# Side chains at the interface between a nanobody and a bacterial phosphatase

Our target is a dual specificity protein phosphatase family protein from a Deltaproteobacteria bacterium. The site spans helices, strands and the loops beside them.

Target sequence: MREVAPGIFIDGTLNKVCLYPEVNDDTAVIHAAKDPCHRKRLGYTTRGAPKDHPHEHSLREGRHLILNMVDAPEPRYFLPLMFHQARDFAAEHRAQGRALIIHCNEGRSRSTSLALVILATSGALPSASYAEARAAYTALDPLYAPNDGVRLFLETHWAQVCGVYDVDSAVTT

Starting nanobody: QVQLQESGGGLVQAGGSLRLSCAASGSLSSNYMMGWYRQAPGKQREFVAISAETTTYEAGSVKGRFTISRDNAKNTVYLQMNSLEPEDTAVYYCNVFDGLGLYWGQGTQVTVSA

Predicted starting complex, target first:
């Protein structure tokens, strides 16, 4: 587990169990892993989560946010919703003085991409483009190594993920 | 609550240098990041540099000319600006990111004449 910014920690769970490390009232956790975390929490045995399930994409339980996130090679497998929910969850718990742990299976791609977006949209990092945010984040966390899917998704949908341009551009034509 | 005070702005000729300072006071967490942004008239606020406890990063547009540094004993961040160009003319803002939030200073004017 490593601290990439004040109160924001990245963890890659070796041995690939969905562990909640000793989480006290001062900690909140984002689980950026379909396997094993989202699967275990919803209890499905099918290849993917049931379609139309209320928590098909995400589940929030107290100080835990569980995302149906796969480190897929293509951008179509990522949703702006996952990043919006991570931003909102982070803002809520950090306002209560909680440390935030964001984890995936390796701690290099999914969890770090969420941390990058959270920091950029909070104003702690530049938010004008993914390229600028990535350069600043990589200086803070040299282990950031996004796979092509999430990288291309953020390059293409940066304004939508940050929420600034979606409000302005989606209102009219 | 955190208060920030920028200083060191002013008028300078192109090719000259300035050093900005920003002192943080109030209730800071033990771990915090400080940074510099700038805003030219009619433009959006632009990232310049950031300093964490042991790590710094300067934006590509100012890399090699601007250097951020930090004095932890004084809770103060500095921006050394060399080889200044008229395009560097802006209000420069300091910020701090700690465990509770993001805080901004009031800004200091930098004007670079041709």
């Amino acid at each position: 587990m490593r601290e990439v910014a004040p109160g924001i920690f990245i963890d890659g769970t070796l041995n690939k169990v969905c562990l909640y490390p000793e989480v006290n009232d001062d900690t909140a956790v984002i689980h950026a892993a379909k396997d094993p975390c989202h699967r275990k929490r919803l209890g499905y045995t099918t290849r993917g989560a049931p379609k139309d399930h209320p928590h098909e994409h995400s589940l929030r339980e107290g100080r835990h946010l569980i995302l149906n996130m796969v480190d897929a090679p293509e951008p179509r497998y990522f949703l702006p919703l996952m990043f919006h929910q991570a931003r909102d969850f982070a803002a809520e718990h950090r306002a209560q003085g909680r440390a935030l742990i964001i984890h995936c299976n390796e701690g290099r791609s999914r969890s770090t991409s969420l941390a990058l977006v959270i920091l950029a949209t909070s104003g702690a990092l530049p938010s004008a483009s993914y390229a600028e945010a990535r350069a600043a984040y990589t200086a803070l966390d040299p282990l950031y190594a996004p796979n092509d899917g999430v990288r291309l998704f953020l390059e293409t949908h940066w304004a939508q993920v940050c929420g600034v341009y979606d409000v302005d551009s989606a209102v009219t034509t | 609550q955190v208060q920030l005070q920028e200083s060191g702005g002013g008028l300078v000729q192109a090719g000259g240098s300035l050093r900005l300072s920003c002192a943080a006071s109030g209730s800071l967490s033990s771990n915090y990041m400080m940074g510099w942004y700038r805003q030219a008239p009619g433009k959006q606020r632009e990232f310049v540099a950031i300093s964490a406890e042991t790590t710094t990063y300067e934006a590509g547009s100012v890399k090699g000319r601007f250097t951020i540094s930090r004095d932890n004993a004084k809770n103060t961040v500095y921006l050394q600006m060399n080889s200044l160009e008229p395009e560097d003319t802006a209000v420069y803002y300091c910020n701090v990111f700690d465990g509770l939030g993001l805080y901004w200073g009031q800004g200091t004017q930098v004007t670079v004449s041709a």

Both chains are numbered sequentially, without antibody-specific numbering. All structures and outcomes are computed rather than measured, and each effect comes from comparing modelled interfaces. Every substitution is made in the binder, on the best design so far.

## 1. F97Q

We begin in CDR3, where Phe97 packs against the target's Pro6, Arg94, Leu119 and Ala124. For F97Q, the predicted binding verdict is strongly unfavorable. The mutant finds no reliable pose, probably because polar glutamine cannot replace a ring in this largely nonpolar spot.

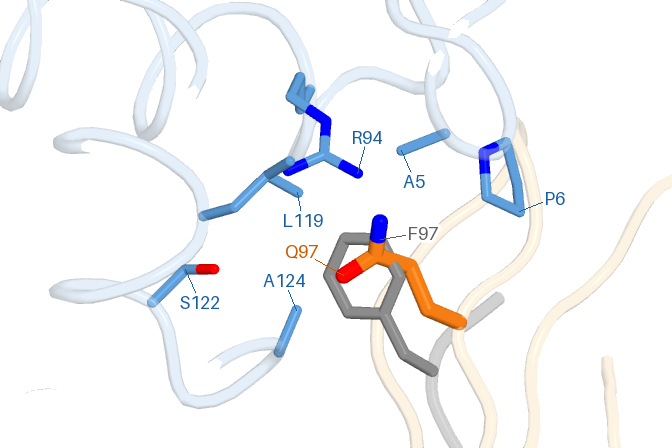
F97Q near target Pro6, Arg94, Leu119 and Ala124, with the old side chain gray, the new one orange and target residues blue, as in all close-ups. Throughout, dashed lines are the polar contacts of just the one model drawn; the text follows the consensus of the predictions, so the two can differ.

## 2. L102D

Leu102, also in CDR3, rests on the target's Gly123. In this binder, L102D greatly reduces predicted binding, and the docking becomes uncertain. Glycine offers mostly backbone, likely a poor partner for a negative charge.

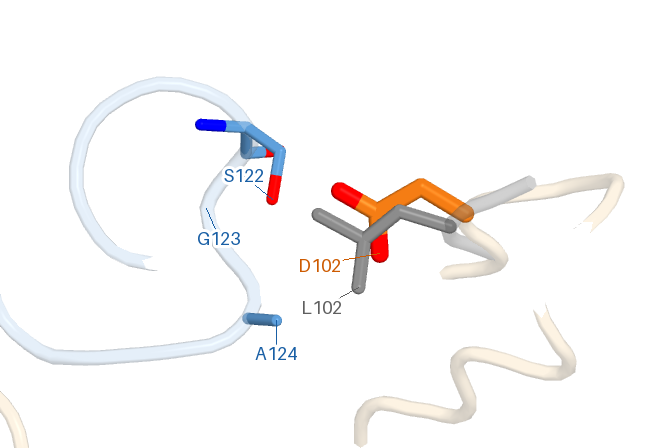
L102D, overlaid on the earlier pose, near target Gly123.

## 3. Y57R

In CDR2, Tyr57 lies against the target's helical Ala135 and Ala136. With Y57R, affinity will probably fall sharply. No convincing complex emerges, perhaps because alanines cannot compensate arginine's charge.

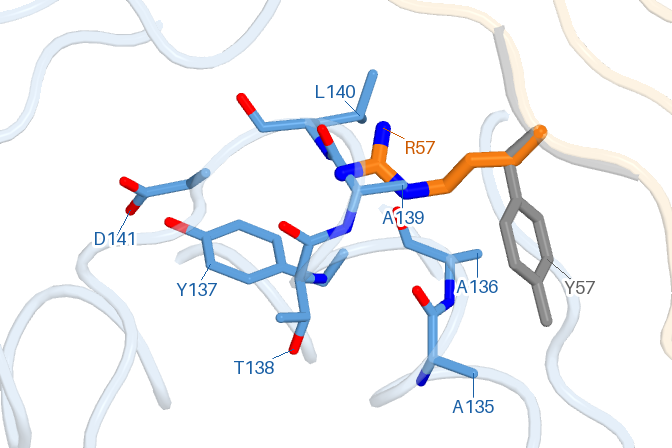
Y57R, overlaid on the earlier pose, near target Ala135 and Ala136.

## 4. L102W

Now the leucine on target Gly123 becomes tryptophan. The L102W mutant has far lower predicted affinity than the best design so far. Its placement is unresolved; the double ring may be too bulky.

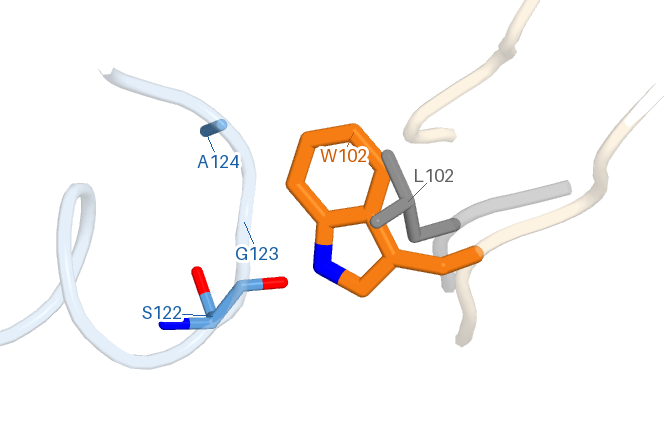
L102W beside target Ser122, Gly123 and Ala124.

## 5. M33E

Met33, in CDR1, packs against the target's Ala5, Pro6 and Leu140. M33E is expected to make the binder much less potent at binding. There is no dependable pose, plausibly because burying a carboxylate among nonpolar groups is costly.

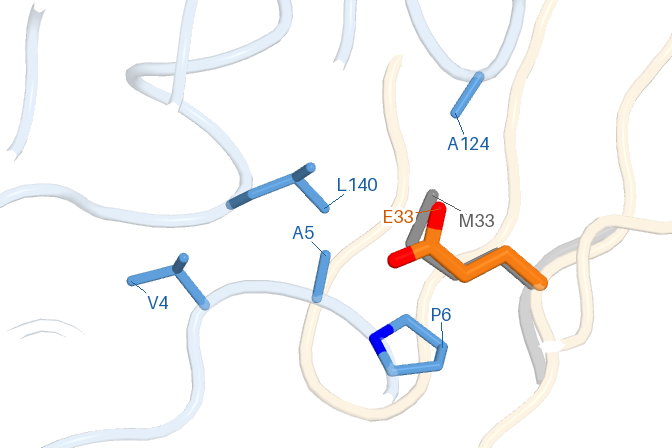
M33E, overlaid on the earlier pose, near target Ala5, Pro6 and Leu140.

## 6. L102F

Next, phenylalanine replaces the leucine covering target Gly123. For L102F, the computed verdict is very unfavorable, with no settled binding position. Being hydrophobic is apparently not enough, so leucine's shape may matter.

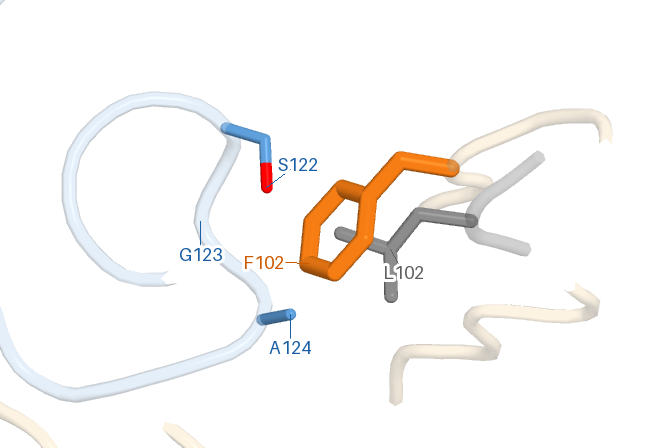
L102F beside target Ser122, Gly123 and Ala124.

## 7. G99M

Gly99, in CDR3, only grazes the target's Pro6 and Arg94. Here G99M greatly boosts predicted binding, and we carry it forward. Met99 packs against target Gly7 and Ala99, while the binder's Tyr37 gains a hydrogen bond to the backbone of target Leu125. The added packing may help, or replacing flexible glycine may steady the loop.

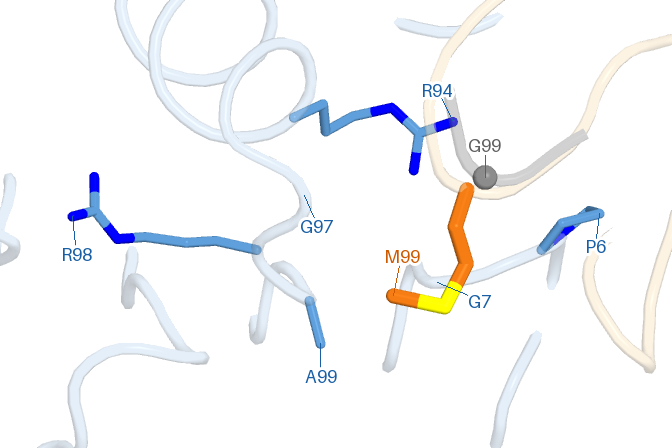
G99M near target Pro6, Gly7, Arg94 and Ala99.

## 8. Y57N

The binder's Tyr57 now touches target Ala139 as well as Ala135 and Ala136. With Y57N, affinity is expected to drop steeply. The pose becomes uncertain, and a small polar amide probably covers these alanines poorly.

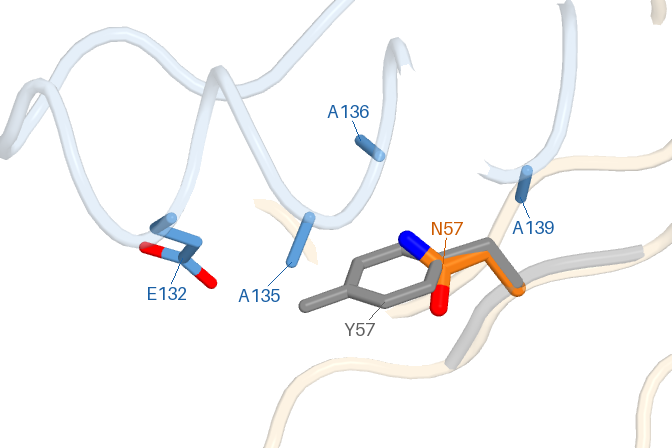
Y57N, overlaid on the earlier pose, near target Ala135, Ala136 and Ala139.

## 9. Y57R

Arginine again replaces the tyrosine on those three alanines, this time with Met99 in the binder. The Y57R mutant has much lower predicted affinity than the best design so far. It still docks unreliably, suggesting that the CDR3 gain cannot offset this mismatch.

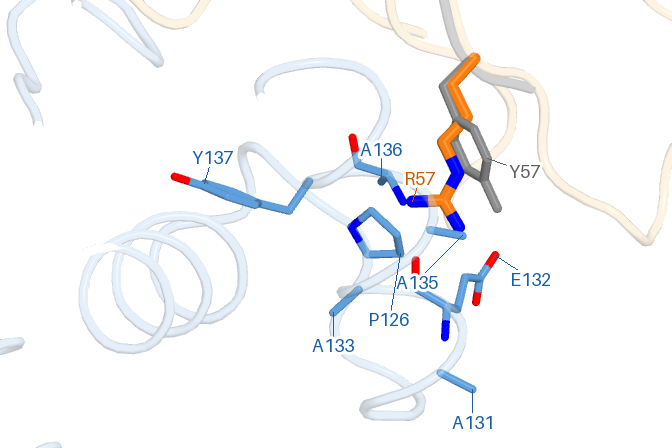
Y57R, overlaid on the earlier pose, near target Glu132, Ala135 and Ala136.

## 10. T55Y

Thr55, in CDR2, brushes the target's Ala139 and Leu140. T55Y is predicted to leave the binder far less potent at binding. Yet Tyr55 packs against both residues, so the contacts do not explain the loss.

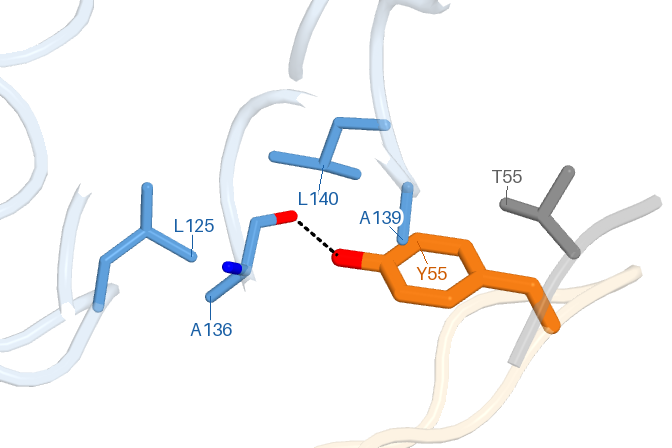
T55Y near target Ala139 and Leu140.

## 11. M33I

We return to the methionine against target Ala5, Pro6 and Leu140. For M33I, the predicted verdict is favorable, and we keep it. Ile33 holds the same partners, and the binder's Phe47 picks up target Glu132. A stiffer, branched hydrophobic side chain may fill this space with less loss of freedom.

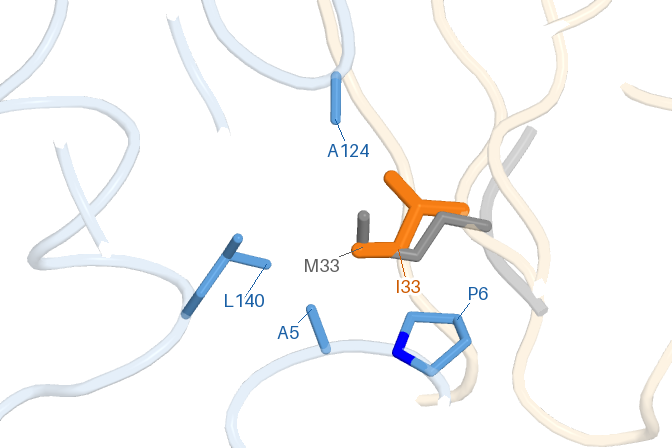
M33I near target Ala5, Pro6 and Leu140.

## 12. N95Y

At the base of CDR3, Asn95 hydrogen-bonds to the backbone of target Gly123. In this binder, N95Y improves predicted binding, so it joins Ile33 and Met99. Tyr95 bonds to the backbone of target Ala124 instead and packs against that residue. Elsewhere, the binder's Asn31 adds packing against target Glu3, while Phe47 loses Glu132. Tyrosine likely helps by combining a hydrogen bond with a broad packing surface.

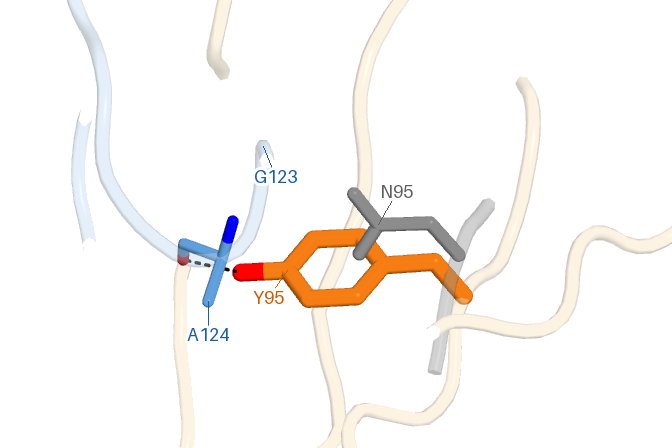
N95Y beside target Gly123 and Ala124.

## 13. L102R

The binder's Leu102 still sits on target Gly123. With L102R, affinity will probably decrease greatly, and no trustworthy pose appears. Like aspartate and the aromatics, arginine seems unable to reproduce leucine's compact nonpolar fit.

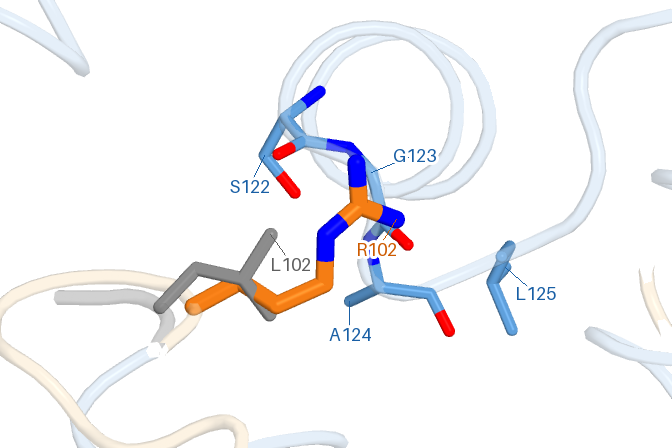
L102R, overlaid on the earlier pose, near target Gly123.

## 14. Y57H

At this point Tyr57 packs against target Ala135 and Ala136. The Y57H mutant has predicted affinity similar to the best design so far, so tyrosine stays. His57 touches both alanines plus Ala139, suggesting that a flat ring is what counts.

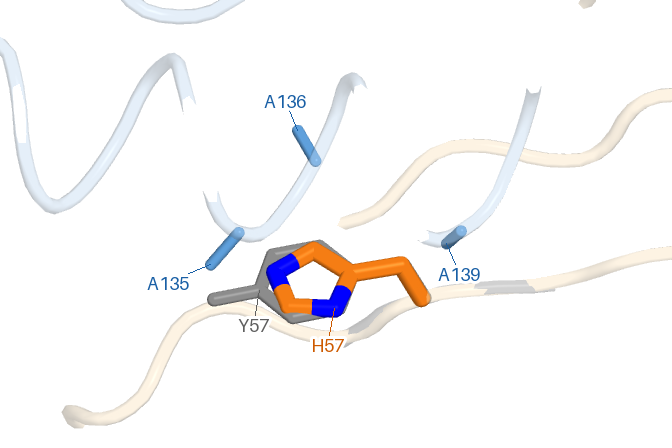
Y57H against target Ala135, Ala136 and Ala139.

## 15. L100Q

Leu100, in CDR3, now only skims the target's Arg94 and Gly97. L100Q is expected to leave the binder about equally potent at binding, and is not kept. Gln100 makes no lasting contact, and the binder's Met99 loses its backbone hydrogen bond to target Arg94. Both interactions appear dispensable.

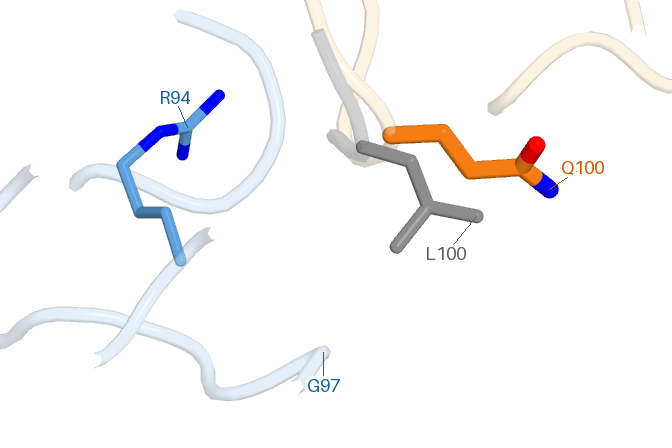
L100Q near target Arg94 and Gly97.

## 16. M99S

The binder's Met99 packs against target Gly7, Arg98 and Ala99, and its backbone bonds to Arg94. For M99S, the computed verdict is neutral, and methionine stays. Ser99 packs only against target Pro6. So the earlier gain may owe more to removing glycine than to methionine's reach.

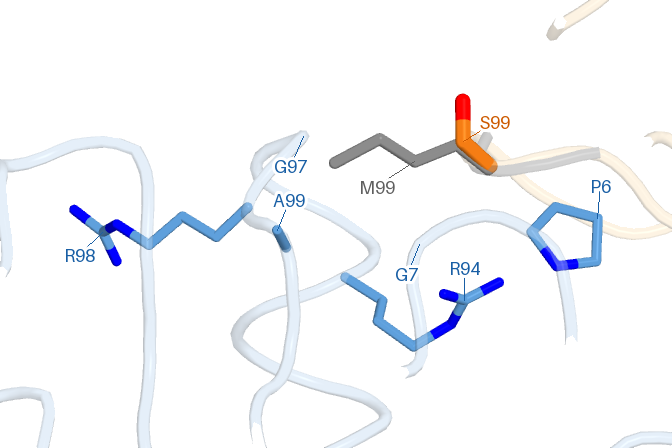
M99S near target Pro6, Gly7, Arg98 and Ala99.

## 17. Y57I

Isoleucine now replaces the tyrosine on target Ala135 and Ala136. In this binder, Y57I reduces predicted binding. Ile57 shifts to Ala136 and Ala139. The binder's Ile50 gains target Leu125, but Asn31 loses its packing on Glu3 and Ile33 loses Ala5. A branched chain may seat the binder differently from a flat ring.

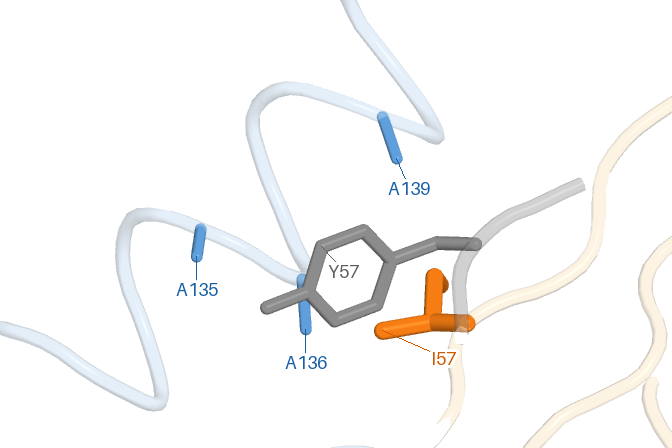
Y57I near target Ala135, Ala136 and Ala139.

## 18. N31Q

Asn31, in CDR1, packs against and hydrogen-bonds to the target's Glu3. With N31Q, affinity will probably stay about the same, so asparagine remains. Gln31 packs against target Pro6 instead, and the binder's Met99 loses target Gly7. The Glu3 bond appears replaceable.

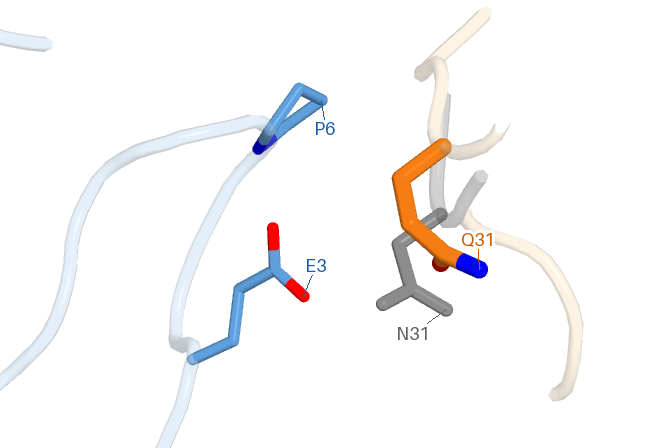
N31Q near target Glu3 and Pro6.

## What this target wants from a binder

The best design overall carries M33I, N95Y and G99M. Its modelled interface is confident, and its predicted binding is far better than at the start.

Final nanobody: QVQLQESGGGLVQAGGSLRLSCAASGSLSSNYIMGWYRQAPGKQREFVAISAETTTYEAGSVKGRFTISRDNAKNTVYLQMNSLEPEDTAVYYCYVFDMLGLYWGQGTQVTVSA

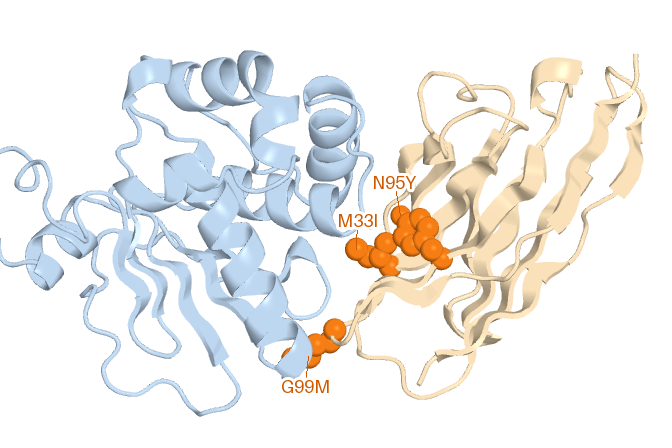
The final complex, with the target pale blue, the binder pale orange and side chains that differ from the start as orange spheres.

The predictions favor well-fitted, uncharged side chains. They want Phe97 against the target's Pro6, Arg94, Leu119 and Ala124, and a hydrophobic residue at binder position 33, preferably isoleucine, against Ala5, Pro6 and Leu140. Position 57 needs a ring, tyrosine or histidine, over the helical alanines.

Along the target's Gly123 to Leu125 loop, the models favor the binder's Leu102 for packing and Tyr95 for packing plus a hydrogen bond to the backbone. Framework Tyr37 also bonds to that backbone, though it is never varied here. Position 99 does better with methionine than glycine, and serine serves about as well as methionine. Positions 31 and 100 tolerate glutamine.

The predictions argue against the charges tried at 33, 57 and 102, glutamine at 97, asparagine or isoleucine at 57, and large rings at 55 or 102. On this surface, more contacts do not by themselves mean better predicted binding.